Interviewer: What surface does this minibinder cover on its target, an 8-oxo-dGTP diphosphatase from Bacillaceae?

Designer: Its two helices lie across a patch of target helices, strands and loops, with nonpolar side chains bordered by acidic ones. Every structure and outcome here is computed, and none is measured.

Interviewer: The target sequence is: MLGMTLCIIKRNNELLLLNRDSSPAKGLWNGAGGKIEGNETPLECVIREIWEETSIDIRDLQIIYKGQVTWTVDNNDAGGFYIYLVEIPYDFIYTTPIKTEEGILDWKSIDWVLSKDNFGLGEAIPRYLPFVLYEDNPYAFHFTLLKNRLVDFSFKIMDEENSKILKT

The starting binder, our first template, is: DRDMSREILWQIIQTLMEILRNLIRQLDEAEDRGGDDDDDSRRRRRILRIEIRIVLRLIAFVWEKYNN

Predicted complex (target, then binder):
């Protein structure tokens, strides 16, 4: 079981992203998420973290499991996170930017996020995000870092049976 | 299996990534027009989504070969 969740919040052509004030990923735009705590499921963690970070209640929205990201860092297993996608109604009013305790929330267009040579999201998100946004099946993504350099990236479609528990 | 093949596969991946970004930009522009509800606009958006999915599957396939 992975110890963290990440959720991509999409409204029409925009993603609600958090530019974090602290490590890891200080100064980079990322999805909302965090550590799975207590006896909560990954889905319960997503709902709680979104509420804590954005004050958006997503319990009645369609929250879709889109896969997982895992890391090997200097030949050691470094864990990873489960990825979810939630679509917010296009007419939902949520005005940004918003300063939070964790950083700055802002709507960013998908075109900007995925633009060539965009360094605002680090190396991992631009590689997996198109699959999260546009593929129906969940994927397992794996990143290998050696001495703070990305040296390998691989991914494959997850088996529907193996991903079943993460959808509920 | 082949070192030359790996370099060719990498070039294919980079080309597919450029195609993907172009398609996503086109879909973004089509959705920005307020989601026009006529048949041509809906057909264009549906075709773009299909094309994006095809390119993503090609990327996944070529990437698997590149790694093996």
């Amino acid at each position: 079981m992975l110890g963290m969740t990440l959720c991509i919040i999409k409204r029409n052509n925009e993603l609600l992203l958090l530019n974090r004030d602290s490590s890891p990923a200080k100064g980079l735009w990322n999805g909302a998420g965090g550590k799975i705590e207590g006896n909560e499921t990954p889905l319960e963690c997503v709902i709680r973290e979104i509420w804590e970070e954005t004050s958006i209640d997503i319990r009645d929205l369609q929250i879709i499991y889109k896969g997982q990201v895992t890391w090997t860092v200097d030949n050691n297993d470094a864990g990873g996170f489960y990825i979810y996608l939630v679509e917010i109604p296009y007419d939902f009013i949520y005005t940004t930017p918003i300063k939070t305790e964790e950083g700055i929330l802002d709507w960013k267009s998908i075109d900007w996020v995925l633009s060539k040579d965009n360094f605002g999201l680090g190396e991992a998100i631009p590689r997996y995000l198109p699959f999260v946004l546009y593929e129906d099946n969940p994927y397992a993504f794996h990143f290998t870092l050696l001495k703070n350099r990305l040296v390998d990236f691989s991914f494959k479609i997850m088996d529907e049976e193996n991903s079943k528990i993460l959808k509920t | 299996d082949r070192d030359m093949s790996r370099e060719i596969l990498w070039q294919i991946i980079q080309t597919l990534m450029e195609i993907l970004r172009n398609l996503i930009r086109q879909l973004d522009e089509a959705e920005d027009r307020g989601g026009d509800d006529d048949d041509d606009s809906r057909r264009r958006r549906r075709i773009l989504r299909i094309e994006i999915r095809i390119v993503l599957r090609l990327i996944a396939f070529v990437w698997e070969k590149y790694n093996n």

Residues numbered above 100 are the target's, and the rest are the binder's unless we say otherwise. What about glutamine in place of Arg21, which grazes Leu114 and Lys116, and tryptophan in place of Leu56, which rests on Pro130, Phe131, Tyr134 and Glu135?

Designer: The mutant scores far below the template and has no reliable pose. Tryptophan may crowd that patch, though either change could be responsible.

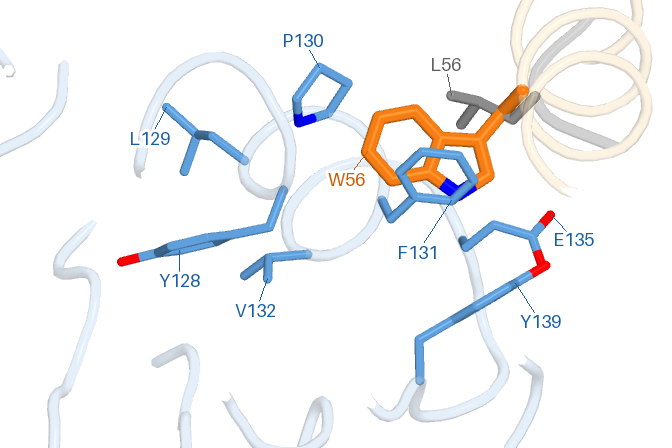
Tryptophan in place of Leu56, overlaid on the template's pose near Pro130, Phe131 and Glu135, with the old side chain gray, the new orange and target residues blue. The close-ups each come from a single predicted structure, whose polar contacts are dashed; a bond that most other predictions lack is treated as absent in the text.

Interviewer: And tyrosine in place of Met17, which has no steady contact, with asparagine in place of Asp28, which touches the target's Asn13 near Asp111?

Designer: Predicted binding is improved, and this becomes the template. Tyr17 lies against Arg127 and hydrogen-bonds to its backbone. Asn28 keeps the Asn13 contact and trades charge repulsion for a hydrogen bond to Asp111. Both plausibly help.

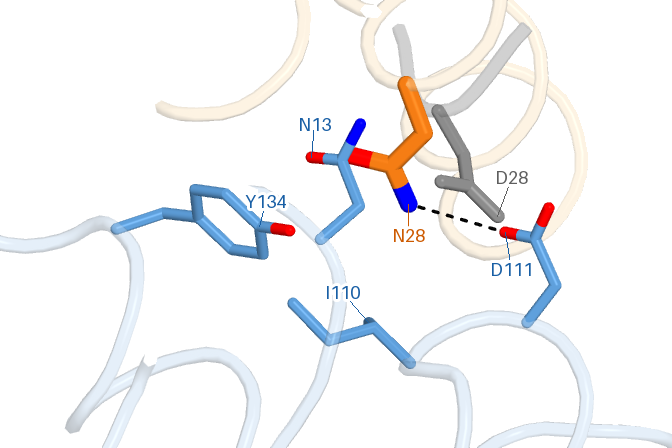
Asparagine in place of Asp28, near the target's Asn13 and Asp111.

Interviewer: What about leucine in place of Ile52, which touches Tyr134, and aspartate in place of Asn67, which in the starting design hydrogen-bonds to the Phe153 backbone?

Designer: The calculation strongly disfavors them. Leu52 still touches Tyr134, but Asp67 brings negative charge close to Asp152, making repulsion the likelier cause.

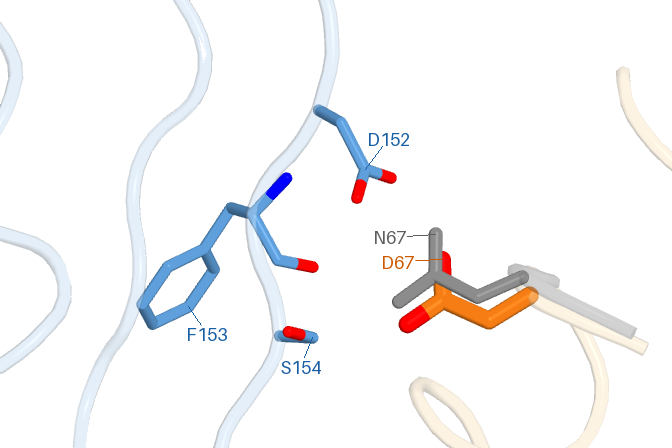
Aspartate in place of Asn67, near Asp152 and Phe153.

Interviewer: Suppose we take valine in place of Arg57, which salt-bridges to Glu135, and isoleucine in place of Ala60, which touches Phe131 and Phe155?

Designer: Predicted binding is reduced. Ile60 meets Phe131 and Tyr139, while Val57 has no steady partner. The missing salt bridge may be the cost.

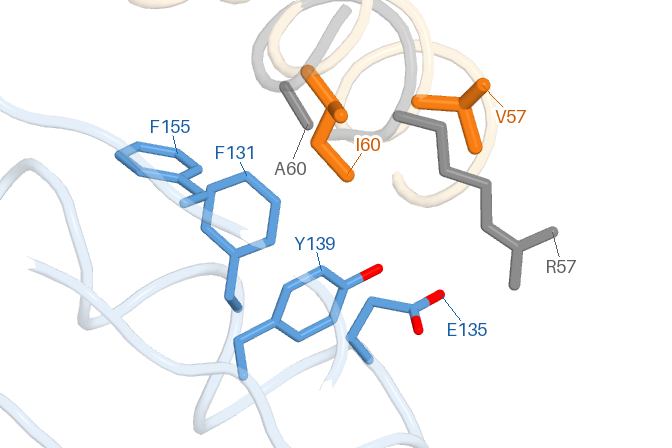
Isoleucine in place of Ala60 and valine in place of Arg57, with Phe131, Glu135, Tyr139 and Phe155.

Interviewer: How about phenylalanine in place of Ile24, which sits against Leu114 and Tyr134, and glutamine in place of Leu56, on the Pro130 and Phe131 patch?

Designer: That scores far below the template, with no dependable pose. A polar amide probably suits Leu56's greasy surroundings poorly, but its effect isn't isolated.

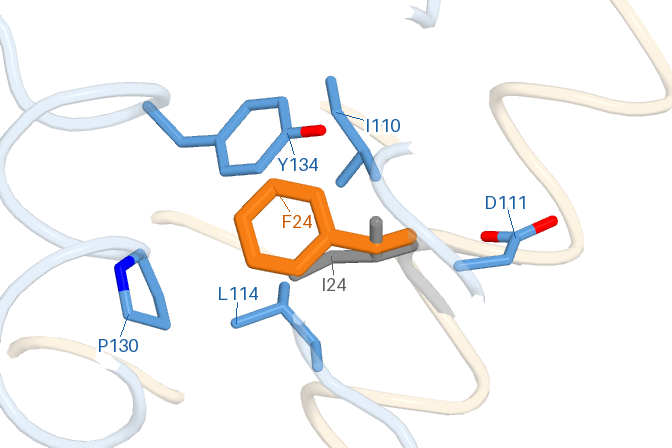
Phenylalanine in place of Ile24, overlaid on the template's pose near Leu114, Pro130 and Tyr134.

Interviewer: And proline in place of Arg21, now lying along Leu114, Ser115 and Lys116, with isoleucine in place of Arg57, Glu135's partner?

Designer: The pair is predicted to be very harmful. Pro21 only brushes Leu114, and Ile57 only brushes Glu135. Proline lacks the backbone hydrogen a helix needs, which may compound the loss of the salt bridge.

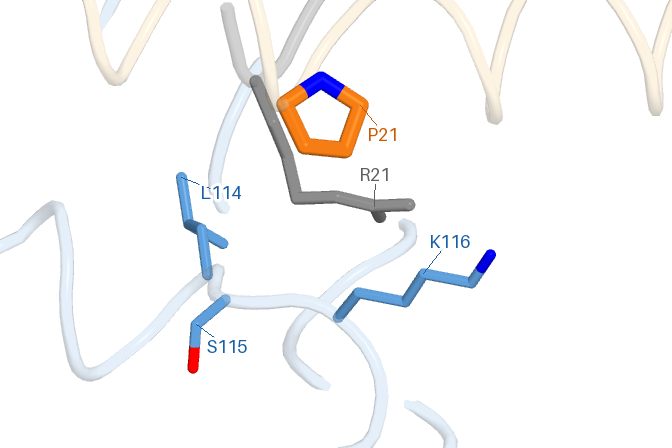
Proline in place of Arg21, beside Leu114, Ser115 and Lys116.

Interviewer: What of valine in place of Leu20, which touches Pro130, and tyrosine in place of that same Arg21?

Designer: The calculation favors this mutant, so it becomes the template. Val20 loses steady contact, but Ile24 now reaches Pro130. Tyr21 rests on Leu114 and Pro126 and hydrogen-bonds to the Pro126 backbone. A ring with a polar tip seems to suit that spot, although the credit can't be divided.

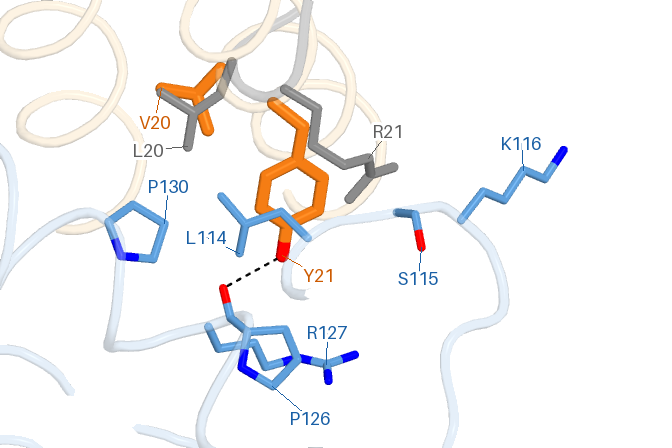
Tyrosine in place of Arg21 and valine in place of Leu20, with Leu114, Pro126 and Pro130.

Interviewer: What about tryptophan in place of the binder's Ile13, which touches Phe153, and arginine in place of Tyr17, which contacts Arg127 and Phe153?

Designer: Predicted binding is reduced. Trp13 keeps the Phe153 contact, but Arg17 loses the backbone hydrogen bond and sets a positive charge beside Arg127, a likely penalty.

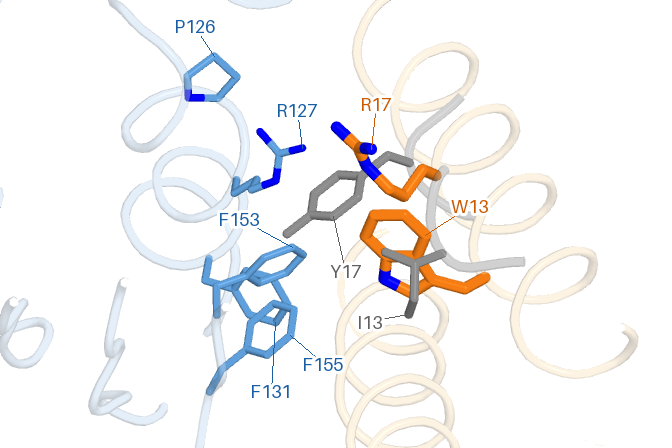
Arginine in place of Tyr17 and tryptophan in place of the binder's Ile13, near Arg127 and Phe153.

Interviewer: And histidine in place of Ala60, now just skimming Phe131, Tyr139 and Phe155, with tyrosine in place of Trp63, which leans on Phe153?

Designer: Predicted binding is essentially unchanged, so the template stays. His60 reaches Tyr139, Phe155 and Ile157, and Tyr63 spans Phe153, Ser154 and Phe155. The extra contacts bring no evident gain.

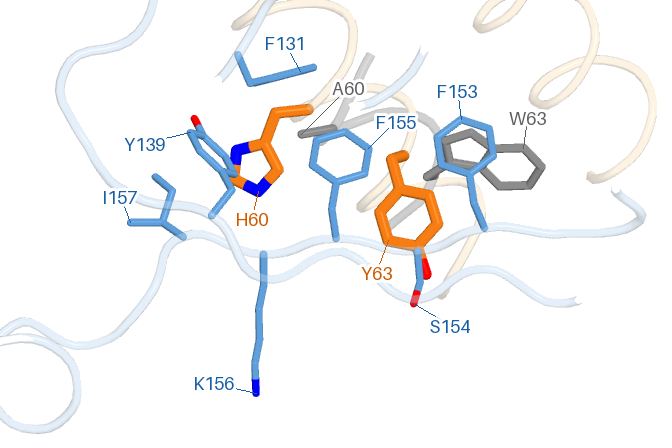
Tyrosine in place of Trp63 and histidine in place of Ala60, with Tyr139, Phe153, Phe155 and Ile157.

Interviewer: How about valine in place of Ile24, which touches Leu114, Pro130 and Tyr134, and tyrosine in place of Arg53, which salt-bridges to Asp136?

Designer: The mutant scores below the template. The shorter Val24 misses Pro130, and Tyr53 touches Glu135 but gives up the salt bridge. Either loss could matter.

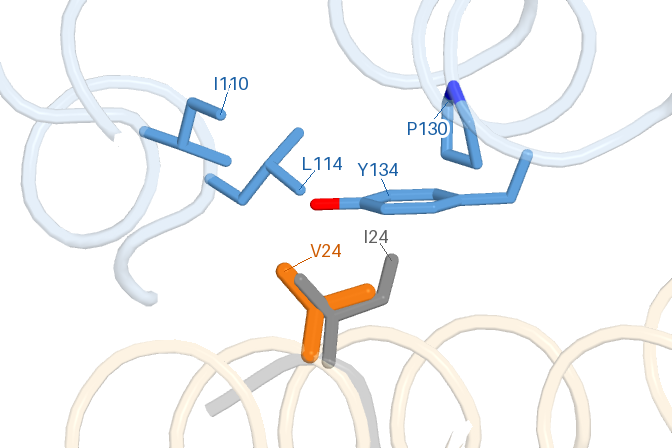
Valine in place of Ile24, among Leu114, Pro130 and Tyr134.

Interviewer: Suppose that site gets tryptophan in place of Ile24, with leucine in place of Trp63 over Phe153?

Designer: Together they are predicted to be harmless, without displacing the template. Trp24 keeps isoleucine's partners, adds Ile110, Val113, Leu129 and Leu133, and hydrogen-bonds to Tyr134. Leu63 touches Phe153 and Phe155. Position 24 apparently has room for a large ring.

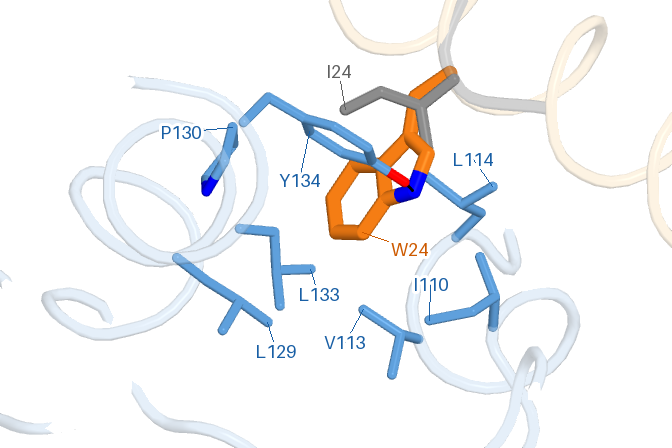
Tryptophan in place of Ile24, with Ile110, Leu114, Pro130, Leu133 and Tyr134.

Interviewer: What about only glutamine in place of Tyr17, the partner of Arg127 and Phe153?

Designer: The calculation disfavors it. Gln17 hardly reaches either residue and loses the backbone hydrogen bond. This single change suggests that tyrosine itself contributes, beyond simply avoiding a positive charge.

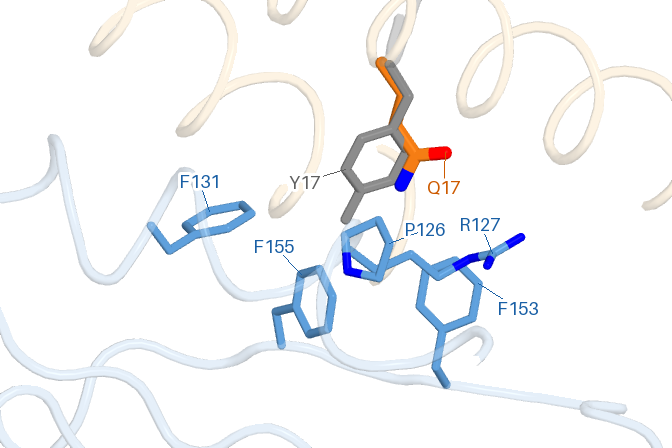
Glutamine in place of Tyr17, near Arg127 and Phe153.

Interviewer: And tryptophan in place of Tyr21, which contacts Leu114 and Pro126, with threonine in place of Glu31, which hydrogen-bonds to the target's Asn13?

Designer: Predicted binding is reduced. Trp21 reproduces tyrosine's contacts, including the backbone hydrogen bond, while Thr31 touches Asn13 without bonding to it. That lost bond, or the bulkier ring, may be responsible.

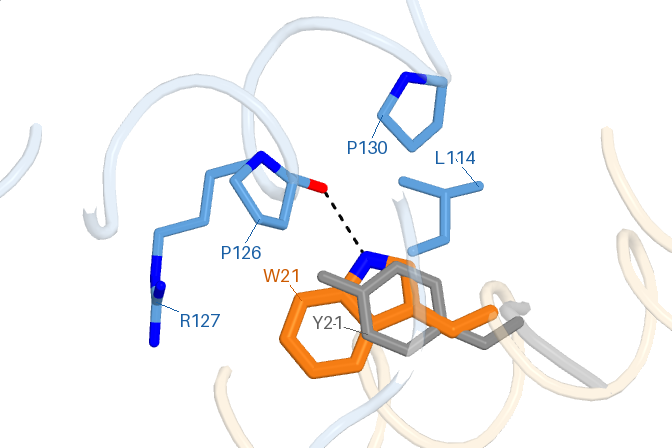
Tryptophan in place of Tyr21, beside Leu114 and Pro126.

Interviewer: What of phenylalanine in place of Tyr66, which grazes Asp152?

Designer: It scores about level with the template, which stays. Phe66 has no steady contact, while Arg6 gains a salt bridge to Asp152. The hydroxyl seems dispensable in this template.

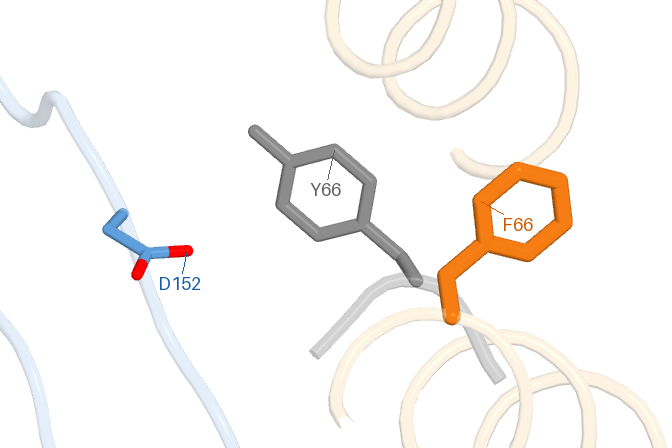
Phenylalanine in place of Tyr66, near Asp152.

Interviewer: How about asparagine in place of Ile24, amid Leu114, Pro130 and Tyr134, and lysine in place of Arg57, which lies against Glu135 and salt-bridges to it?

Designer: Predicted binding is greatly reduced. Lys57 keeps the salt bridge but not the packing. Asn24 hydrogen-bonds to Tyr134 yet loses Pro130, and Asn28 loses its bond to Asp111. A small polar group in a nonpolar site is the likelier problem.

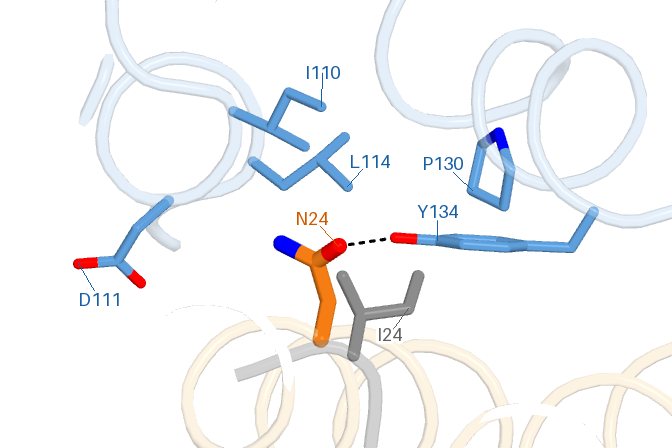
Asparagine in place of Ile24, among Leu114, Pro130 and Tyr134.

Interviewer: And tryptophan in place of Arg6, which lacks a steady contact, with aspartate in place of Asn28, which touches the target's Asn13 and hydrogen-bonds to Asp111?

Designer: They are predicted to be harmful. Trp6 just brushes Asp152. Asp28 still touches Asn13 but bonds to Asp111's backbone instead. Restoring an acid beside an acid probably hurts.

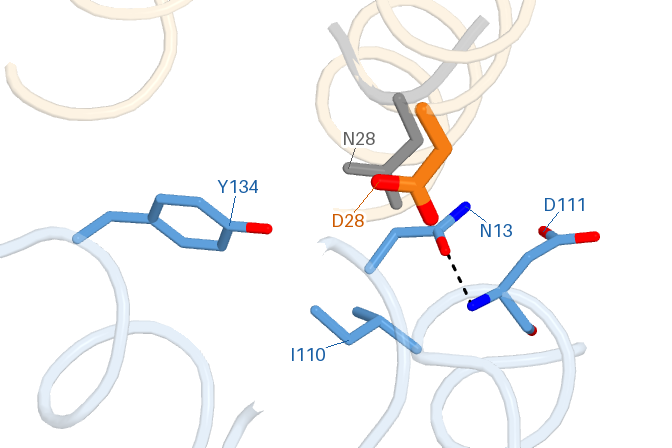
Aspartate in place of Asn28, near the target's Asn13 and Asp111.

Interviewer: What about proline in place of Leu56, now resting on Pro130, Phe131 and Glu135?

Designer: This change alone scores far below the template. Pro56 retains Pro130 and Phe131 but loses Glu135, and on the other helix Ile24, Asn28 and Asp32 lose interactions too. Proline may distort the second helix and shift the whole interface.

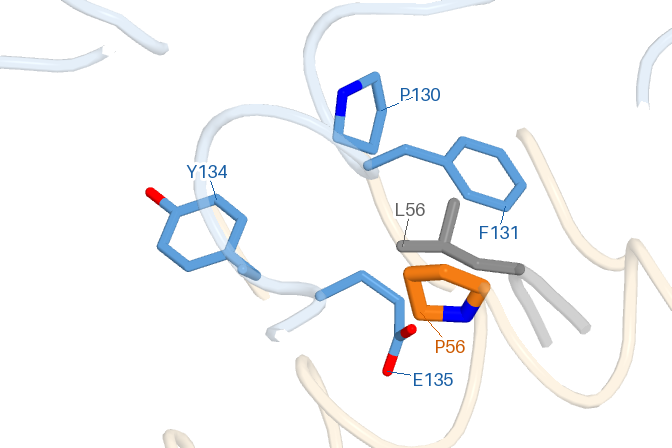
Proline in place of Leu56, with Pro130, Phe131 and Glu135.

Interviewer: And methionine in place of Trp63, which leans on Phe153?

Designer: It is predicted to be helpful and is carried forward. Met63 lies along Phe153, Ser154 and Phe155, while Tyr17 gains Phe131 and Tyr66 hydrogen-bonds to Asp152. Tyr63 reaches the same three residues without a gain in its double mutant, so contacts alone don't explain this. Methionine's flexibility may allow a better fit.

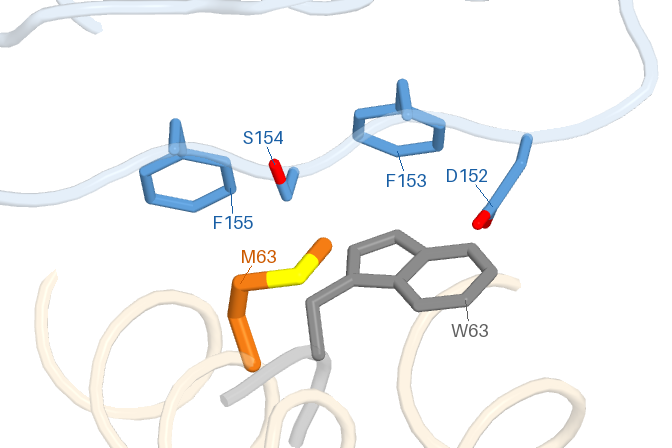
Methionine in place of Trp63, along Phe153, Ser154 and Phe155.

Interviewer: Which design is best overall?

Designer: That methionine mutant, which scores far above the start and has a confidently predicted interface. It carries Tyr17, Val20, Tyr21, Asn28 and Met63.

Its sequence is: DRDMSREILWQIIQTLYEIVYNLIRQLNEAEDRGGDDDDDSRRRRRILRIEIRIVLRLIAFVMEKYNN

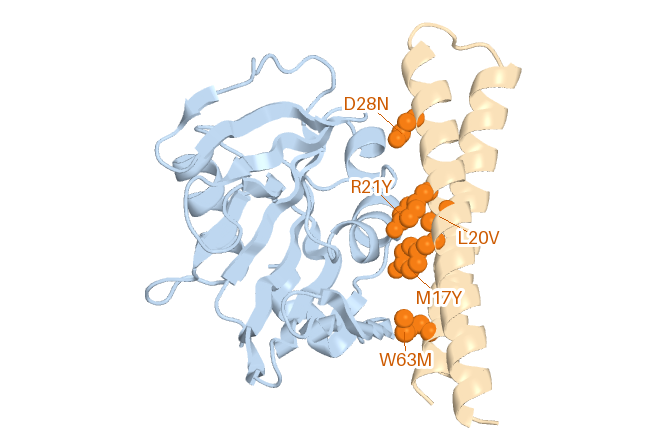
The final complex, with the target pale blue, the binder pale orange and side chains that differ from the start as orange spheres.

Interviewer: So what does this target want from a binder?

Designer: The predictions favor a nonpolar center, with leucine at 56 and isoleucine at 24, or possibly tryptophan there, covering Leu114, Pro130, Phe131 and Tyr134. Around it they favor tyrosines at 17 and 21, bonding to the Arg127 and Pro126 backbones, and methionine at 63 along the Phe153 strand. At the acidic edges they prefer neutral asparagine at 28 and arginines at 53 and 57, facing Asp136 and Glu135, though that evidence comes from paired changes.

They argue against prolines within the helices, polar amides at 24 or 56, acids near Asp111 or Asp152, and positive charge beside Arg127.